# Fitting a minibinder to a phosphatase strand edge

An exposed β-strand poses a chemical problem: its backbone offers hydrogen bonds, but a partner must also suit the surrounding mix of greasy and charged side chains. Here that surface belonged to a serine/threonine-protein phosphatase from Mycoplasmatota, and the partner was a 66-residue minibinder. All structures were modeled, so every binding effect is a prediction rather than a measurement.

Target sequence: MMNYCIESETGDFRKQNQDKAALFSKGDWTLAILCDGMGGHFGGEKCAEIAIESLRDYFTNNFPENMQDSNKASITKWFNNAISYIKKQMDSFVEDEPGFKDMGTTLTAALIFNISKHIYIFNVGDSRTYAYNGYMHQITRDQNYLSELLDMGIPYSKASKNINSEKLVSCLGPNKFMTVAGYDLKSGYNVKYLLLTSDGCHDYVSKPQMEVIIQNPKKSIQEKVKLLIKTAKKNFSKDNITVLLVEL

Starting binder: DLRPSVWYRVESLERFRRIAERLARRHGGRLRFDVEDRDFLVEQDDDGRFRAFLVDDDGRRYEIDL

Structure prediction before any mutation:
Amino acid sequence: MMNYCIESETGDFRKQNQDKAALFSKGDWTLAILCDGMGGHFGGEKCAEIAIESLRDYFTNNFPENMQDSNKASITKWFNNAISYIKKQMDSFVEDEPGFKDMGTTLTAALIFNISKHIYIFNVGDSRTYAYNGYMHQITRDQNYLSELLDMGIPYSKASKNINSEKLVSCLGPNKFMTVAGYDLKSGYNVKYLLLTSDGCHDYVSKPQMEVIIQNPKKSIQEKVKLLIKTAKKNFSKDNITVLLVEL
Amino acid sequence: DLRPSVWYRVESLERFRRIAERLARRHGGRLRFDVEDRDFLVEQDDDGRFRAFLVDDDGRRYEIDL
Repeated sequence: MMNYCIESETGDFRKQNQDKAALFSKGDWTLAILCDGMGGHFGGEKCAEIAIESLRDYFTNNFPENMQDSNKASITKWFNNAISYIKKQMDSFVEDEPGFKDMGTTLTAALIFNISKHIYIFNVGDSRTYAYNGYMHQITRDQNYLSELLDMGIPYSKASKNINSEKLVSCLGPNKFMTVAGYDLKSGYNVKYLLLTSDGCHDYVSKPQMEVIIQNPKKSIQEKVKLLIKTAKKNFSKDNITVLLVEL
Repeated sequence: DLRPSVWYRVESLERFRRIAERLARRHGGRLRFDVEDRDFLVEQDDDGRFRAFLVDDDGRRYEIDL
């Protein structure tokens, strides 16, 4: 089992925590997941909860323990089916609770083969997965309007000033448009840590600050995570703050 | 030095046609997509124009319009 730490806080400016994070093991595989829930009347908290609990269920019951880490096609197919299962659970919930029909959540997940340290990352929305191999690398690209403006060729200095730049263009939910980004991070990169964050962390802790915290060999994984949360709070994070750090 | 292989799953051909060129340009002019459980390739040719292909199980490429 991999060494890891999760901390999640409502933060100083919110009344409820709609973030969820978890880590599960099955055989030689580890699944790390973080979801940032959105939607009024506690809909975001419920959506994130369904996403994580359904993914736990599907991983535990359907992920083959003998899956080869080199089999990208089968791993991708498994995850696509997991997403379909999650959406089915969300649809069933909304049939009984139609007031939640507009609920949504982000999802960032890492599926790790413990032996080779081969990593597959899946992302929907603007939660993030970073990898540290001596330098901190942001792996996932945010699925927001800022990214669309940059894709259109608008310079960052102009795109980042758009009032809608942080609005999501992709998320997981019963009535949401979703594009899943997949990332294959092969074992040769010597990744020592994976960091999963909600925007309450990464909008208020710069990548250089994350790197300084993560690279310190004198701090435990728990101390690193607590310092990430503390730094976000010192920078007046206005959102729920969630961090999952995995030591490979 | 850390360079993941990247691909996208898109829910429909309609959505794929709207976003494929932008995402492929962002990823160096060549990108794989999973659309409705079918394999697509988008790549930029020597003239800078983007072309899209359905790829079958034998690896054969069938050009489609974006």

In the starting design, the first lead, binder Ser5, Trp7 and Arg9 paired their backbones with target Asp184, Gly182 and Val180. Replacements below always refer to the binder.

## Variant 1

Changing aspartate 1 to glutamine, valine 6 to serine, tyrosine 8 to isoleucine and glutamate 11 to methionine had a strongly negative predicted effect. No reliable complex emerged. Val6 had rested on target Tyr183, and Tyr8 on target Thr179 and Ala181, so shrinking both may have undermined the strand pairing.

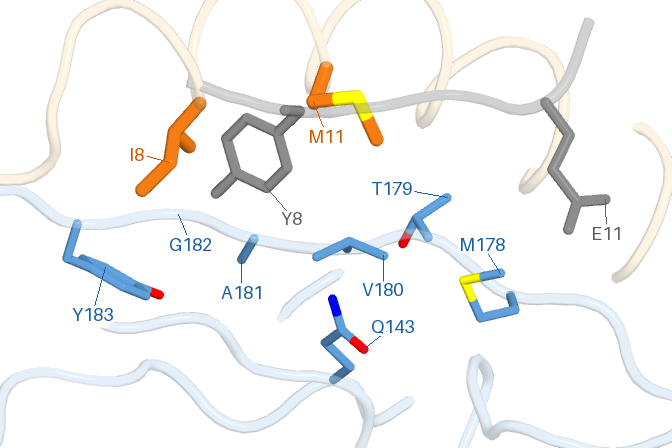
Tyrosine 8 to isoleucine and glutamate 11 to methionine near target Met178 to Tyr183, with old side chains gray, new ones orange and target residues blue. Only one of the repeated predictions is pictured each time, with dashes for its possible hydrogen bonds; a bond that most other predictions lack is treated as absent in the text.

## Variant 2

With leucine 2 to valine and arginine 3 to glutamate, predicted affinity was essentially unchanged. The shorter Val2 lost target Ile139 but still reached His137, Leu185 and Tyr189. Glu3 kept the hydrogen bond to target Tyr189, which used the binder's backbone and so plausibly tolerated charge reversal. Neither replacement was kept.

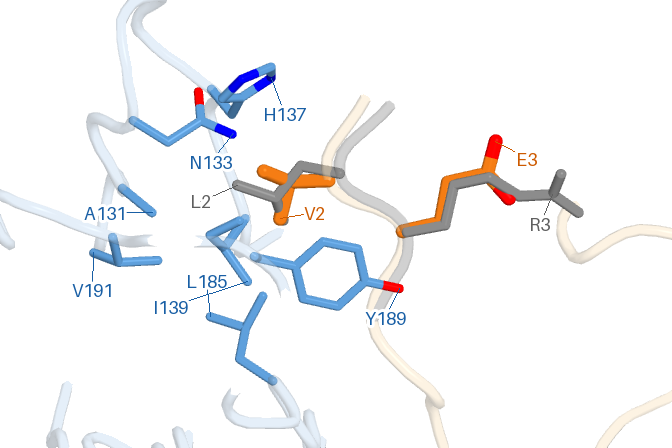
Leucine 2 to valine and arginine 3 to glutamate near target His137, Ile139, Leu185 and Tyr189.

## Variant 3

Leucine 2 to asparagine plus arginine 26 to proline came out behind in the prediction. Polar Asn2 abandoned leucine's largely hydrophobic patch, only grazing target Tyr189, and binder Arg3 lost its hydrogen bond there. Pro26 gave up a salt bridge to target Asp151 and may have strained the binder's helix.

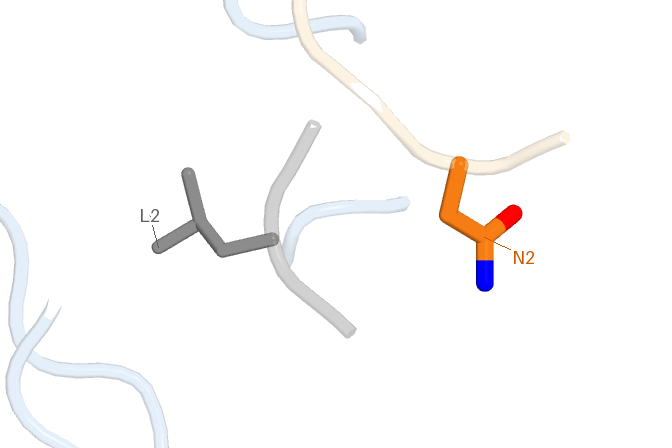
Leucine 2 to asparagine, with the old binder laid onto the new pose and no target residue close enough to draw.

## Variant 4

Glutamate 11 to lysine with arginine 26 to tryptophan scored about level with the current lead, which stayed. Lys11 lost contact with target Met178. Trp26 still lay against target Arg141, shedding both the Asp151 salt bridge and a like-charge repulsion with Arg141, changes that may have canceled.

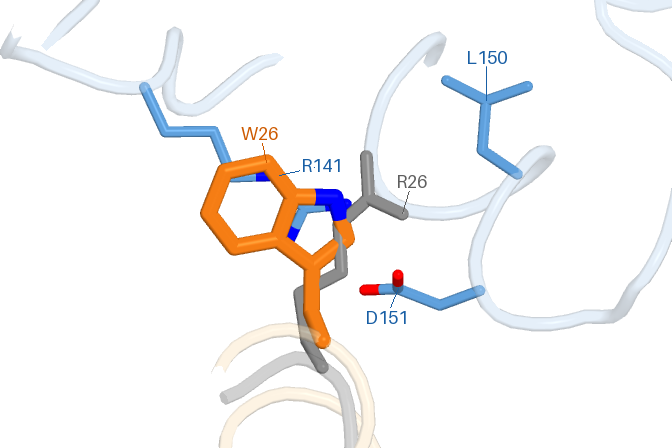
Arginine 26 to tryptophan beside target Arg141, Leu150 and Asp151.

## Variant 5

Aspartate 1 to lysine, proline 4 to valine, valine 6 to glutamate and arginine 15 to leucine were together expected to reduce affinity. Val4 traded target Leu185 for Ile139, and binder Arg3 lost its hydrogen bond to target Tyr189. Glu6 still touched target Tyr183, though a carboxylate probably suited that ring less well. Positions 1 and 15 remained marginal.

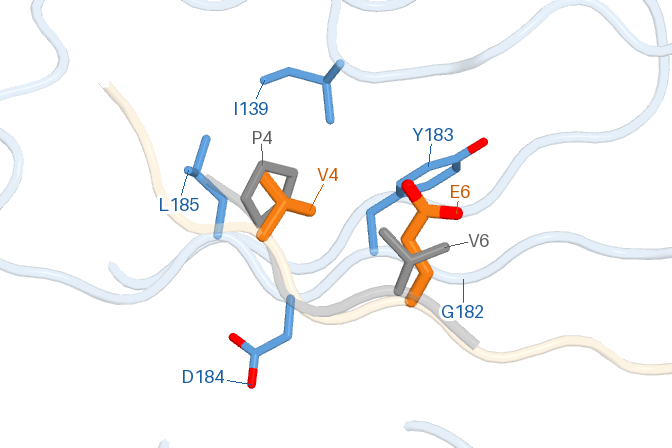
Proline 4 to valine and valine 6 to glutamate near target Ile139, Tyr183 and Leu185.

## Variant 6

After proline 4 to asparagine and arginine 9 to lysine, predicted affinity was much lower. The binder could not be placed with confidence. Pro4 had offered a nonpolar ring to target Tyr183 and Leu185, while Arg9 had touched target Asn80 and Val180; disturbing either end of the strand might have been responsible.

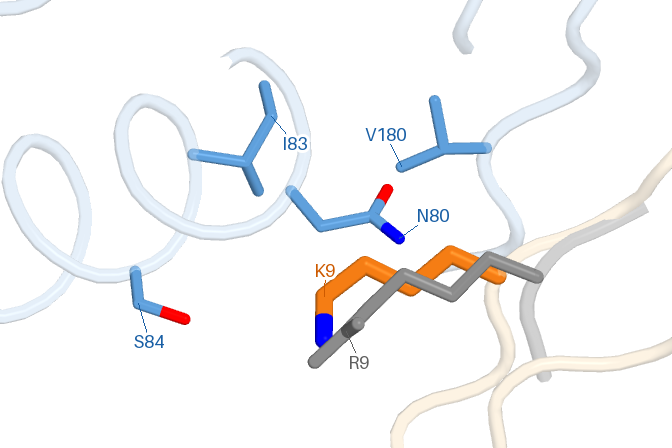
Arginine 9 to lysine near target Asn80, Ile83, Ser84 and Val180.

## Variant 7

The variant carrying arginine 3 to alanine, proline 4 to isoleucine, valine 6 to leucine and arginine 9 to phenylalanine was far inferior by the score. Its pose was too uncertain to interpret. Evidently, adding hydrophobic side chains along the target's strand was not sufficient.

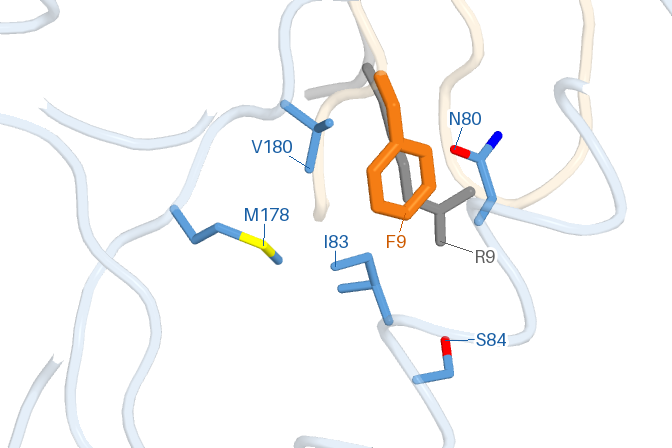
Arginine 9 to phenylalanine near target Asn80, Met178 and Val180.

## Variant 8

Aspartate 1 to serine, valine 6 to leucine, glutamate 11 to aspartate and arginine 26 to methionine fell far behind in the prediction. Again no dependable pose resulted. Valine's branching favors β-strands, so losing it opposite target Tyr183 was one possible cause, though not an isolated one.

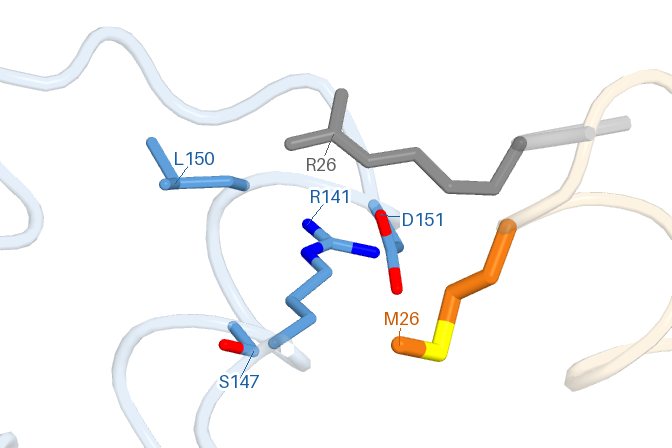
Arginine 26 to methionine near target Arg141, Ser147 and Asp151.

## Variant 9

The predicted effect of arginine 3 to asparagine and aspartate 37 to glycine was neutral. Asn3 preserved the backbone hydrogen bond to target Tyr189, and position 37 made no lasting target contact in either form. The current lead was retained.

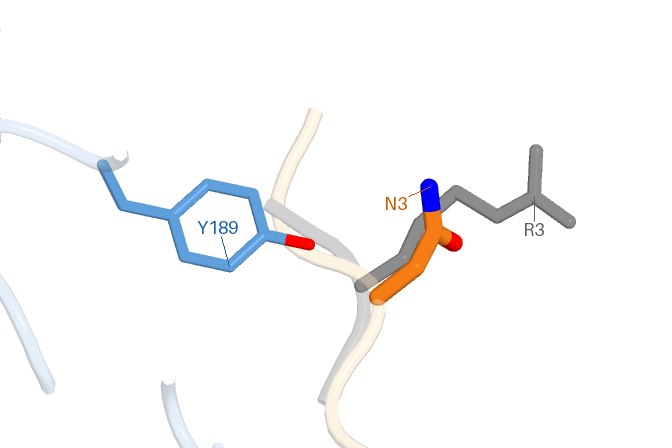
Arginine 3 to asparagine beside target Tyr189.

## Variant 10

Combining valine 6 to histidine, arginine 9 to tyrosine, arginine 22 to lysine and aspartate 37 to phenylalanine was expected to reduce affinity sharply. The replacements altered the pairing strand and the residue that had formed a salt bridge with target Glu148. Without a trustworthy complex, their contributions could not be separated.

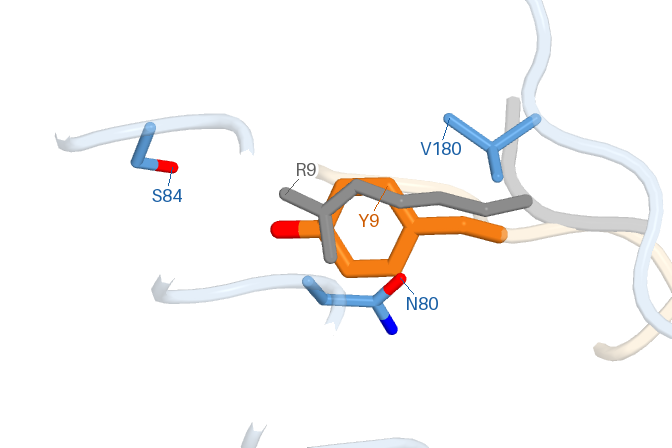
Arginine 9 to tyrosine near target Asn80, Ser84 and Val180.

## Variant 11

For arginine 3 to valine with arginine 22 to histidine, the predicted effect was negative. Val3 maintained the backbone bond to target Tyr189. His22, shorter and mostly uncharged, still touched target Asp151 but lost the Glu148 salt bridge. Given the earlier tolerance at position 3, that loss was the likelier cause.

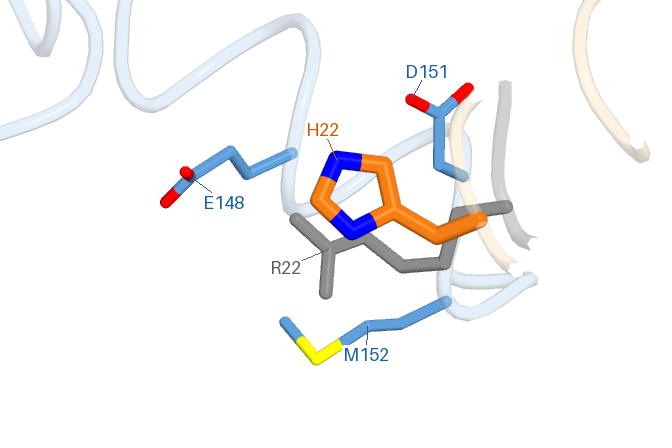
Arginine 22 to histidine near target Glu148, Asp151 and Met152.

## Variant 12

Proline 4 to phenylalanine and serine 5 to aspartate gave higher predicted affinity, and this variant became the current lead. Phe4 added target Ile139 to the Tyr183 and Leu185 contacts. Asp5 kept the backbone pairing and formed salt bridges with target Lys72 and Lys186, which plausibly outweighed repulsion from nearby Asp184. Binder Arg3 now leaned on target Tyr189 instead of hydrogen bonding to it.

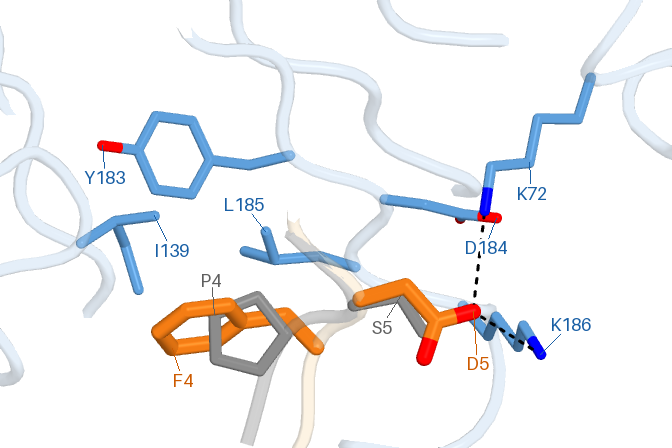
Serine 5 to aspartate and proline 4 to phenylalanine near target Lys72, Ile139, Tyr183 and Lys186.

## Variant 13

Phenylalanine 4 to tyrosine, arginine 9 to glutamine, arginine 22 to tryptophan and arginine 26 to methionine left predicted affinity far below the current lead's. Tyr4 and Gln9 largely preserved their predecessors' contacts. The binder's helix, however, lost its salt bridges to target Glu148 and Asp151, and binder Leu2 slipped off target Leu185. Leaving that acidic patch without a positive partner may have been costly.

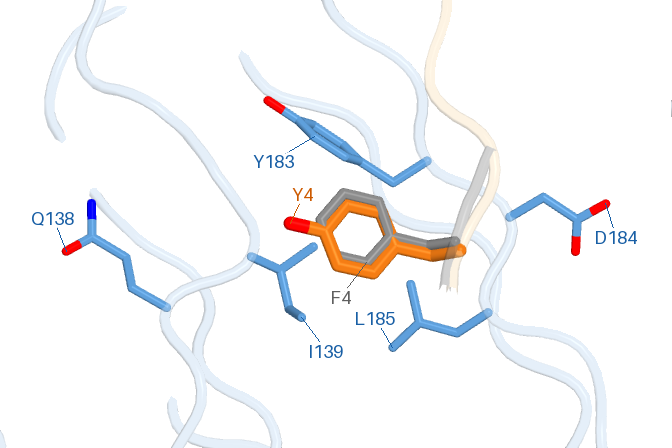
Phenylalanine 4 to tyrosine near target Ile139, Tyr183 and Leu185.

## Variant 14

Leucine 2 to arginine, tyrosine 8 to serine, arginine 9 to alanine and glutamate 11 to valine proved markedly inferior by the score. No convincing pose was obtained. Charge had replaced the leucine against target His137 and Leu185, and two large strand side chains had been trimmed, probably removing useful packing.

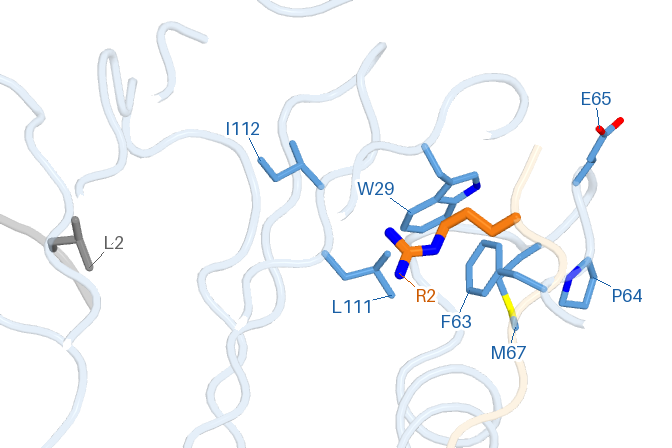
Leucine 2 to arginine, with the variant laid onto the earlier design's pose and target Trp29, Phe63, Met67 and Leu111 among the residues drawn.

## Variant 15

Phenylalanine 4 to proline, arginine 9 to tyrosine, arginine 15 to serine and isoleucine 19 to leucine came out ahead in the prediction, becoming the current lead. Tyr9 kept the backbone pairing and lay against target Asn80, Met178 and Val180. Ser15 and Leu19 both met target Phe177, where their predecessors had only brushed other residues. The restored Pro4 gave up target Ile139, while binder Arg3 regained its hydrogen bond to target Tyr189.

Broader packing around target Phe177 and Met178 may explain the gain. Tyr9 had also appeared in variant 10, so its value could not be judged apart from its companions.

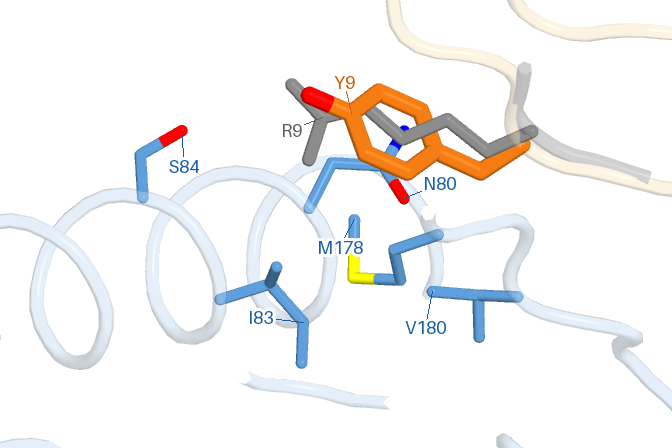
Arginine 9 to tyrosine near target Asn80, Met178 and Val180.

## Variant 16

Arginine 32 to leucine with glutamate 36 to asparagine had a negative predicted effect, and both were discarded. Neither position touched the target consistently before or after, so contacts did not explain the result.

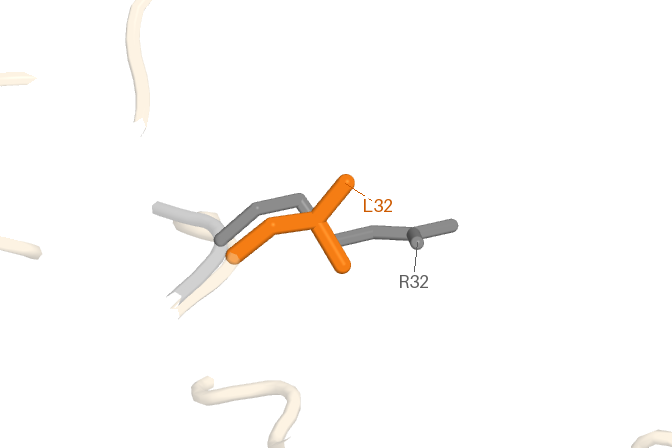
Arginine 32 to leucine, with no target residue close enough to draw.

## What the predictions favor

Variant 15 was the best overall, far superior to the start by the score, with a confidently modeled interface. It retained serine 5 to aspartate, arginine 9 to tyrosine, arginine 15 to serine and isoleucine 19 to leucine, none tested alone.

Final binder: DLRPDVWYYVESLESFRRLAERLARRHGGRLRFDVEDRDFLVEQDDDGRFRAFLVDDDGRRYEIDL

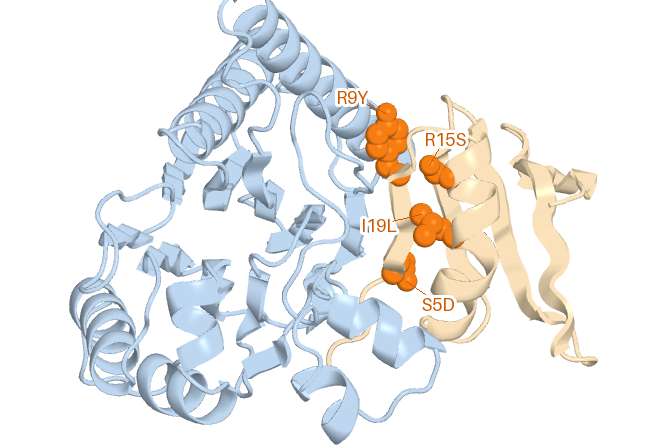
The final complex, target pale blue and binder pale orange, with side chains that differ from the start as orange spheres.

The predictions favored a binder strand paired with target Val180, Gly182 and Asp184. Along it sat an acid at position 5 for target Lys72 and Lys186, Val6 against target Tyr183, and aromatics at 7 to 9. Binder Trp7, never varied, spanned target Lys72, Thr76 and Phe122, and binder Glu11 ended in a salt bridge with target Lys87.

Around that strand, the models preferred nonpolar residues at binder positions 2 and 4 near target Leu185, a small residue at 15 and leucine at 19 against target Phe177, and Arg22 facing target Glu148. Positions 3 and 26 seemed more permissive. Polar replacements at 2, proline within the helix, and any change to Val6, Tyr8 or Arg22 appeared only in variants with lower predicted affinity, making them the changes to avoid, although each came with other replacements.